# Shaping a minibinder against a polyketide cyclase/dehydrase

The target is a polyketide cyclase/dehydrase from Natrialbaceae, possibly a single domain of the protein. Its binding site combines an exposed β-strand with a neighbouring helical surface bearing both hydrophobic and acidic side chains.

Target sequence: MIAAAPDDAWEVLVDTTRWPTWSPVIFGVDATDRYVRTGTSGRVRAPGVWLPFTVTDCRERSWTWRVAELPGATHRVDELGTGRCRVVFELPPASVGAAPVCLEALERIDAVLEDSEST

Starting 93-residue binder: DIEYELDLYKFTKDGDDYTLKAVVDKDGKVTLKAVDEDGDDVTSDFEEVKYDGKGYTIFGIPELENGKEIHILAARDKDTGNLNLILELDLDN

Computed backbone of the complex, before any changes:
């Protein structure tokens, strides 16, 4: 299978085993599904604590969750054209304080995807 | 009515440095503002754009070490008064 940039970005977001590679606050995941779907639930290991989560919606290249009973981010990939995509995090009001974490996550996602760049 | 402010992100636009802040009032209502290096509120200097039919303020374009940009878009939902904050990164492989 030949991977395109939108599919590569989506795989990084949707594969729960990959979350610790791009989230600065997730160090482990215990989930009902490896790949996110609506209803996927479990817990994430944050510094000093496990937090429960539920994926409340998963559709084509977009998923949203709740963490510790709070509304969490929507994680989305938009296709921009040949080999280009946009990774989007939408923060609900209850989670706007997580913006610095999300900015770091976007930087890490960029770094993960650039590791496939050829010399 | 302001109860407290949170610094969310420091960003650069057109060579100038700004801080994006969340302003929380005593009722828990959140708004955003941009302040310059002197601490002056310069939110009105930022343009509003349409995104999916909604008006958004573009506060900044943080530049990553490799030159890629993160867009910070914020708008208030007119029906609920709640803040929508969107963070975007464009990737080209």
């Amino acid at each position: 299978m030949i991977a395109a940039a939108p599919d590569d970005a989506w795989e990084v977001l949707v594969d729960t085993t990959r979350w610790p590679t791009w989230s600065p606050v997730i160090f482990g995941v215990d989930a009902t599904d490896r790949y996110v779907r609506t209803g996927t639930s479990g817990r994430v290991r944050a510094p000093g604590v496990w937090l429960p989560f539920t994926v409340t919606d998963c559709r084509e290249r977009s998923w949203t969750w709740r963490v510790a009973e709070l509304p969490g981010a929507t994680h989305r990939v938009d296709e921009l054209g040949t080999g280009r995509c946009r990774v989007v995090f939408e923060l609900p009001p209850a989670s706007v304080g997580a913006a610095p974490v999300c900015l770091e996550a976007l930087e890490r996602i960029d770094a993960v995807l650039e590791d496939s760049e050829s010399t | 009515d302001i109860e407290y402010e949170l610094d969310l992100y420091k960003f650069t636009k057109d060579g100038d440095d700004y801080t994006l802040k969340a302003v929380v009032d005593k009722d828990g209502k959140v708004t955003l503002k941009a302040v310059d290096e002197d601490g002056d509120d310069v939110t009105s200097d930022f343009e509003e754009v349409k995104y999916d039919g909604k008006g958004y303020t573009i506060f900044g374009i943080p530049e990553l070490e490799n030159g890629k940009e993160i867009h910070i878009l914020a708008a208030r939902d007119k029906d609920t008064g709640n803040l929508n904050l969107i963070l975007e990164l464009d990737l080209d492989n």

All structures and outcomes here come from computation, and none is measured in an experiment.

At the start, binder strand 7 pairs through backbone hydrogen bonds with the target strand from Cys85 to Leu91, while strands 1, 5 and 6 meet the helix. Each candidate is built on the best design so far, the incumbent, and compared with it.

## The face toward the helix

The first candidate swaps binder Leu87 to Arg on strand 7, where leucine pairs with target Phe89 and rests against Cys102 and Leu103. Introduce it and you get no shift in predicted binding, so the incumbent stays. The pose moves, however: arginine pairs with target Val87 and forms a salt bridge with Asp110, while binder Asn66 loses its hydrogen bonds to the helix. Gains and losses may cancel.

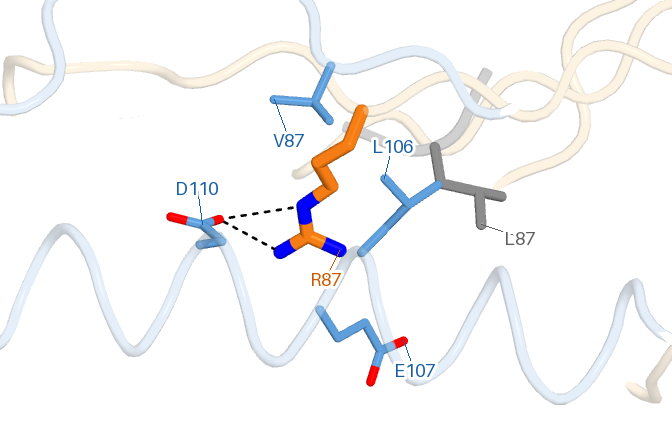
Binder Leu87 to Arg, with the old binder overlaid on the new pose, the old side chain gray, the new one orange, and target Val87, Leu106, Glu107 and Asp110 blue. Each close-up shows one of several predicted models, with close polar atoms joined by dashes; the discussion ignores those that don't recur across predictions.

On strand 1, binder Tyr9 to Leu replaces a ring that touches target Leu103. This mutant should bind more avidly than the incumbent, by prediction, and takes its place. Leucine contacts target Ala99, Pro100 and Leu103, and binder Pro62 and Leu85 gain contacts too. A smaller aliphatic group probably fits this hydrophobic patch more closely.

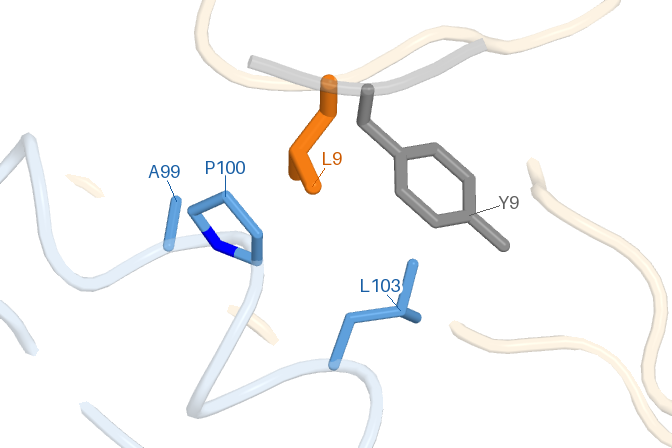
Binder Tyr9 to Leu, with target Ala99, Pro100 and Leu103.

Another change is made beside target Cys102 and Leu103: binder Leu87 to Glu. The predicted outcome for binding is a decline. The backbone pairing again slips to target Val87, but now a negative charge lies near Asp110. Repulsion where arginine finds attraction may explain the difference.

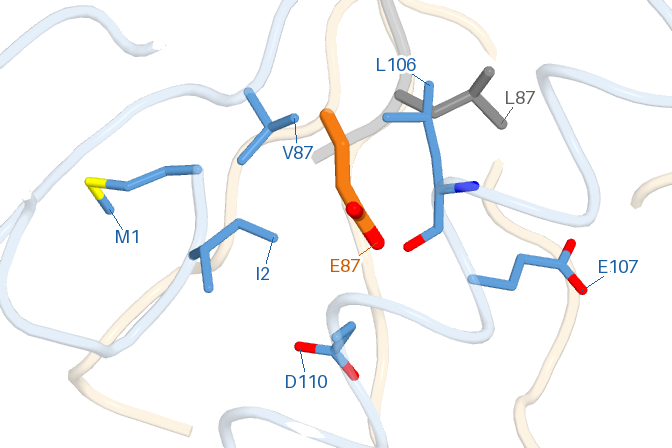
Binder Leu87 to Glu, with the old binder overlaid on the new pose, near target Val87, Leu106, Glu107 and Asp110.

## The paired strand and the sheet around it

Binder Glu88 to Ala shortens a residue that lies against target Arg86 and Val88, forming a salt bridge with the arginine. The swap is expected to leave a weaker binder. Alanine still touches both residues, which points to the missing charge pair as the cost.

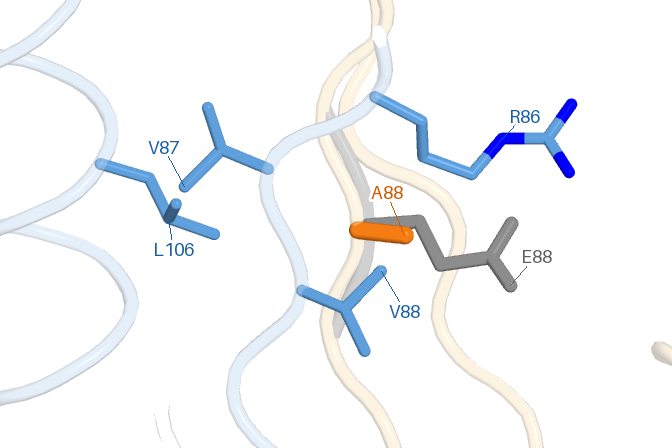
Binder Glu88 to Ala, with target Arg86, Val87 and Val88.

Binder Leu8 to Trp enlarges a strand 1 contact with target Val96. Introduce it and predicted binding declines. Tryptophan finds no additional partner, and binder Val30 loses touch with target Pro93, so the bulk may disturb nearby packing.

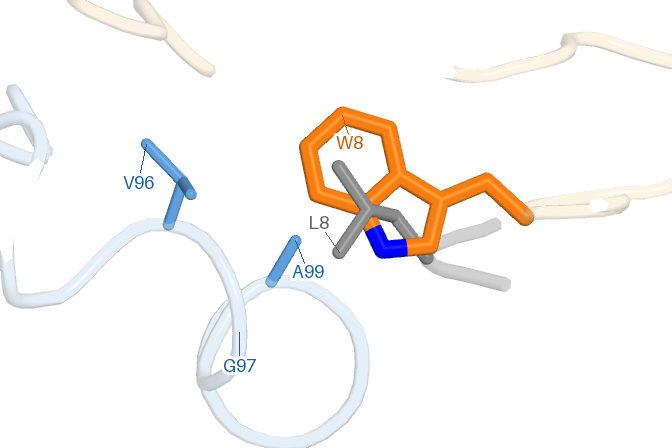
Binder Leu8 to Trp, with target Val96, Gly97 and Ala99.

Binder Val23 to Ala trims a strand 2 residue with no lasting target contact. The mutant is predicted to bind much as the incumbent does and is not kept. Alanine also stays clear of the target, which probably explains the indifference.

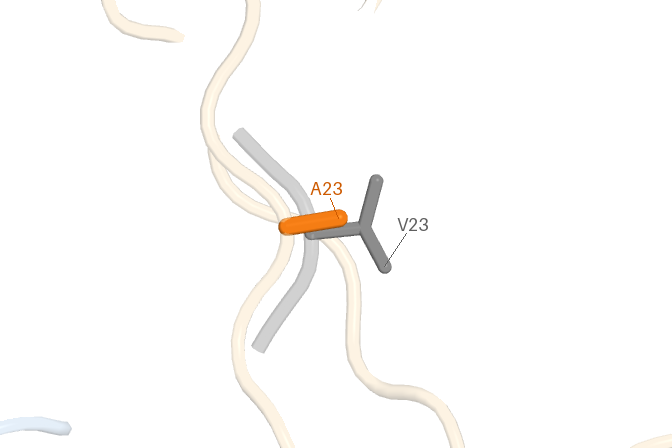
Binder Val23 to Ala, with no target residue close enough to draw.

The next change is binder Asn84 to Met, where asparagine only grazes the target from Glu90 to Pro93. The computed outcome for binding is no change, and asparagine stays. Methionine settles against target Glu90 and Leu91, but this extra packing apparently adds little.

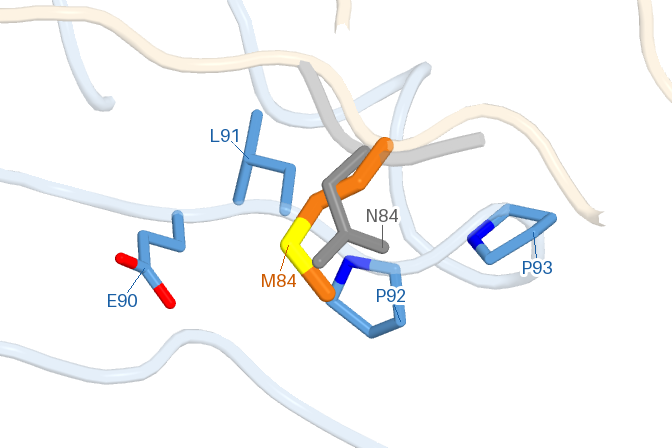
Binder Asn84 to Met, with target Glu90, Leu91, Pro92 and Pro93.

Binder Tyr56 to Lys alters a strand 5 residue that makes no regular contact with the target. Swapping it in leaves a weaker predicted binder. Lysine makes none either, yet binder Leu9 loses target Ala99 and Pro100, and binder Pro62 loses Leu103. The tyrosine may support the fold that positions them.

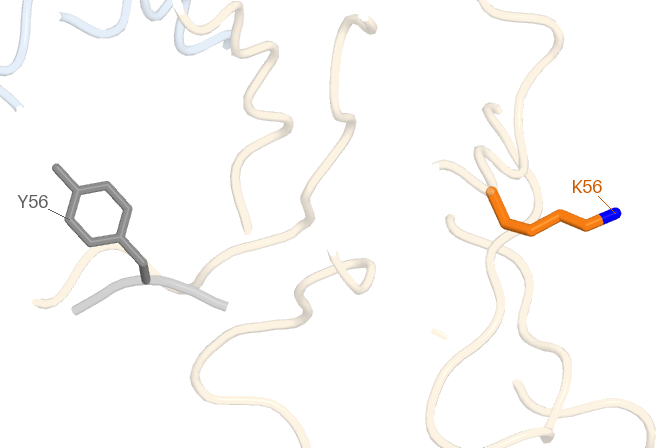
Binder Tyr56 to Lys, with the old binder overlaid on the new pose and no target residue near enough to draw.

One candidate combines binder Leu9 to Ile, Gly55 to Asn, Leu83 to Ser and Asn84 to Ser. Beforehand, Leu9 touches target Ala99, Pro100 and Leu103, Gly55 has no steady partner, and the other two brush the region around target Pro92. Introduce all four and you get a large improvement in predicted binding, and a new incumbent.

Binder Ser84 now hydrogen-bonds to target Glu90 and touches Pro92. Binder Ile9 keeps only target Ala99, Ser83 skims the surface, and Asn55 remains out of contact. The hydrogen bond may help, but no single swap can take the credit.

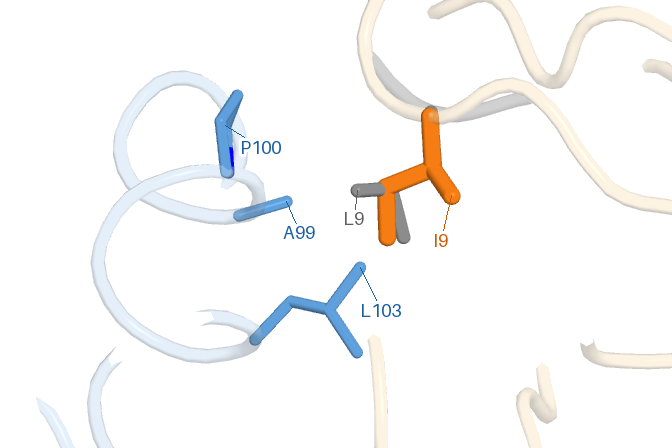
Binder Leu9 to Ile, with target Ala99, Pro100 and Leu103.

Binder Ile86 to Trp enlarges a side chain resting on target Glu90. The mutant is expected to bind less avidly than the incumbent. Tryptophan retains that contact, but binder Ser84 loses its hydrogen bond to the same glutamate, and binder Leu85 leaves target Ala99. Crowding is a plausible cause.

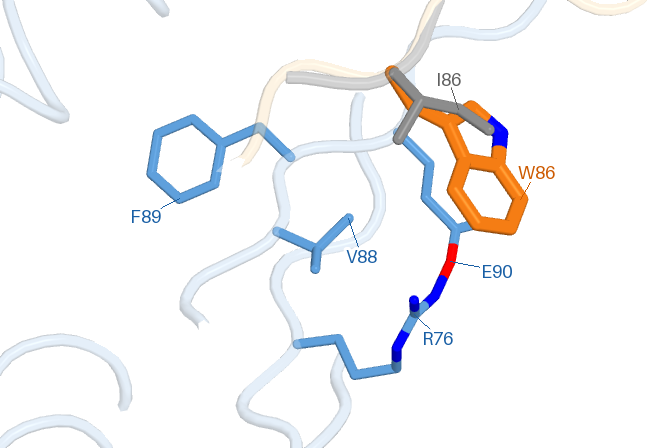
Binder Ile86 to Trp, with target Arg76, Val88, Phe89 and Glu90.

A change is made outside the direct contacts: binder Tyr56 to Arg. The modelled outcome for binding is a decline. Arginine gains no steady partner, while binder Leu8, Ile9 and Asn82 lose contacts and others form around target Val96. As with lysine, replacing the ring with a flexible, charged group seems to act indirectly.

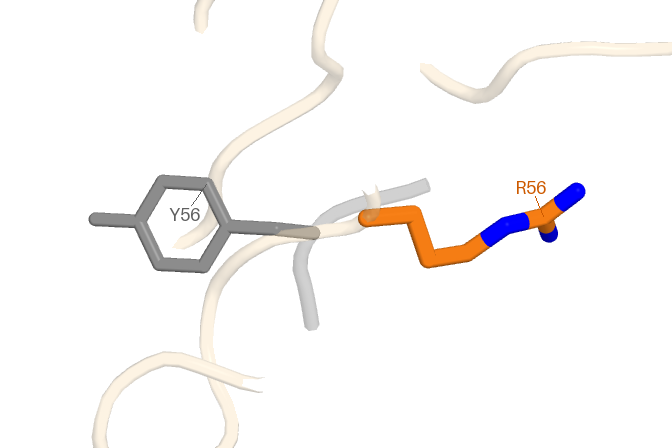
Binder Tyr56 to Arg, with no target residue within drawing range.

## The charged rim and the hydrophobic centre

Binder Asp90 to Glu lengthens the salt-bridge partner of target Arg86. The swap leaves an about equally good binder by prediction and is not adopted. Glutamate only brushes target Leu80, Cys85 and Arg86, suggesting that this bridge is dispensable.

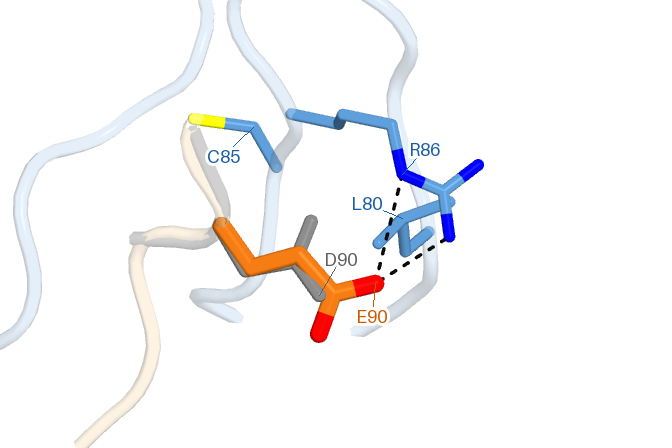
Binder Asp90 to Glu, with target Leu80, Cys85 and Arg86.

Another candidate combines binder Leu8 to Ser, Lys68 to Asn, Leu85 to Met and Leu91 to Ala. In the incumbent, Leu8 touches target Val96, and Lys68 forms salt bridges with target Asp110 and Glu114. Binder Leu85 and Leu91 pair with target Leu91 and Cys85, respectively. Introduce the set and you get a large decline in predicted binding.

Binder Ser8 loses contact, Asn68 trades the salt bridges for a hydrogen bond to target Asp110, and Ala91 loses its backbone pairing, although Met85 stays paired. Several anchors probably weaken together, and their shares cannot be separated.

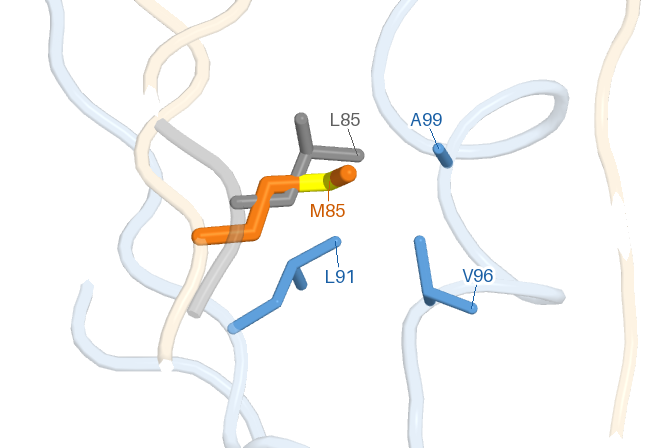
Binder Leu85 to Met, with target Leu91, Val96 and Ala99.

Binder Asp90 to Gln removes a charge paired with target Arg86. The mutant should bind about as the incumbent does, according to the prediction, so aspartate stays. Glutamine lies against target Leu80 instead, again suggesting that charge matters less here than at binder position 88.

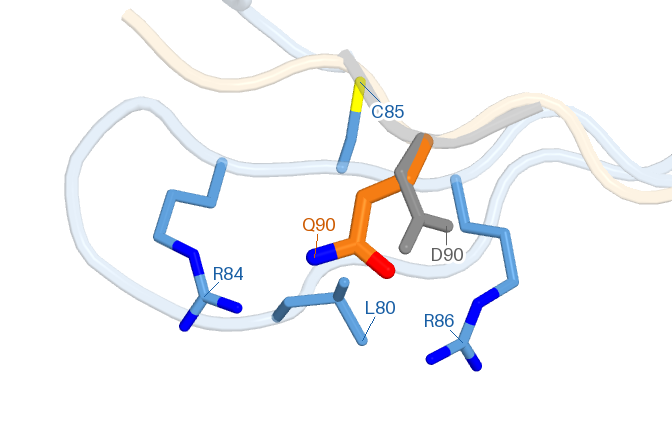
Binder Asp90 to Gln, with target Leu80, Arg84, Cys85 and Arg86.

On strand 6, binder Lys68 to Arg changes the partner of target Asp110 and Glu114. The predicted outcome for binding is no change, and lysine is retained. Arginine bridges target Asp110 and Glu117, so either positive side chain appears to suit this acidic stretch.

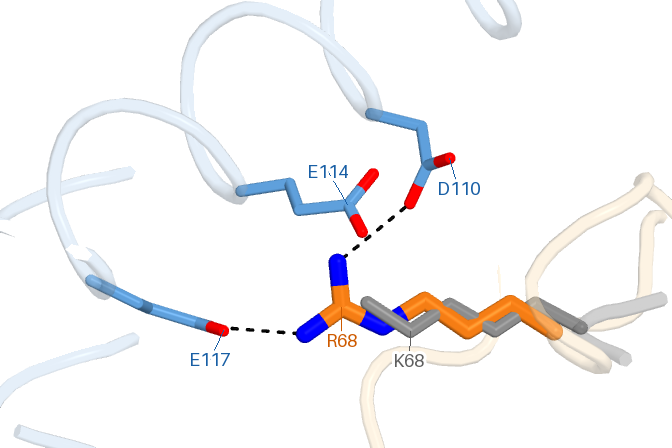
Binder Lys68 to Arg, with target Asp110, Glu114 and Glu117.

Binder Leu87 to Ile reshapes the residue that pairs with target Phe89 and currently touches Cys102. Swapping it in is expected to leave an equally good binder, and the incumbent stands. Isoleucine contacts target Ala99 and Leu106 and, unlike the charged replacements, preserves the pairing. Hydrophobic character probably holds the strands in register.

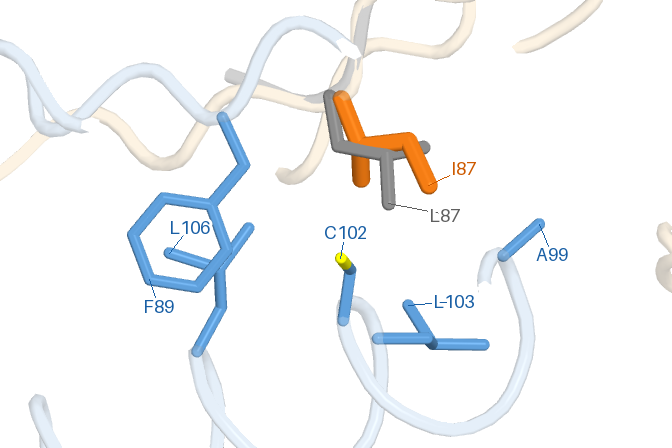
Binder Leu87 to Ile, with target Phe89, Ala99, Cys102, Leu103 and Leu106.

Binder Pro62 to Ile replaces a strand 5 residue that has no persistent target contact in this incumbent. Introduce it and predicted binding improves, so the swap is kept. Isoleucine reaches target Leu103, and binder Leu91 regains target Asp110, although binder Leu85 loses Val96 and Ala99. Better coverage of the hydrophobic patch is a likely reason, and isoleucine also generally suits a β-strand better than proline.

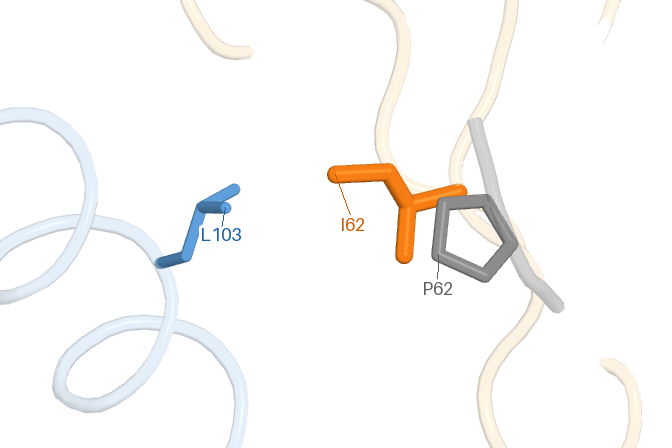
Binder Pro62 to Ile, with target Leu103.

## The whole interface

This last candidate is the overall best, with predicted binding far better than the start. It carries Tyr9 to Ile (by way of Leu), Gly55 to Asn, Pro62 to Ile, Leu83 to Ser and Asn84 to Ser.

Final binder: DIEYELDLIKFTKDGDDYTLKAVVDKDGKVTLKAVDEDGDDVTSDFEEVKYDGKNYTIFGIIELENGKEIHILAARDKDTGNSSLILELDLDN

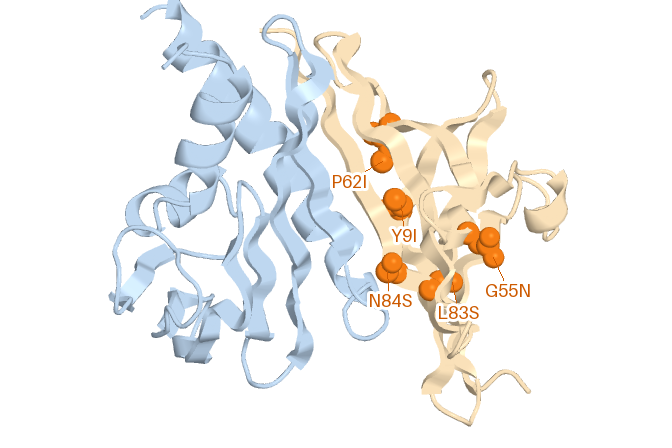
The final complex, with the target pale blue, the binder pale orange and side chains that differ from the start as orange spheres.

The predictions favor a binder that extends the target's sheet through backbone pairing at binder positions 85, 87, 89 and 91, all leucines in the best design. Beside that strand, they favor medium-sized aliphatic side chains at binder positions 8, 9, 62 and 70, covering the target surface from Val96 to Leu106.

Around this centre, the preferred designs match polar partners: binder Glu88 with target Arg86, binder Ser84 with target Glu90, and binder Asn66 plus Lys or Arg at 68 with the acidic stretch around target Asp110. Binder positions 23 and 90 tolerate the swaps tried. The predictions argue against tryptophan at binder positions 8 and 86, tyrosine at 9, proline at 62, a negative charge at 87, losing the acid at 88, and replacing Tyr56 with a positive residue.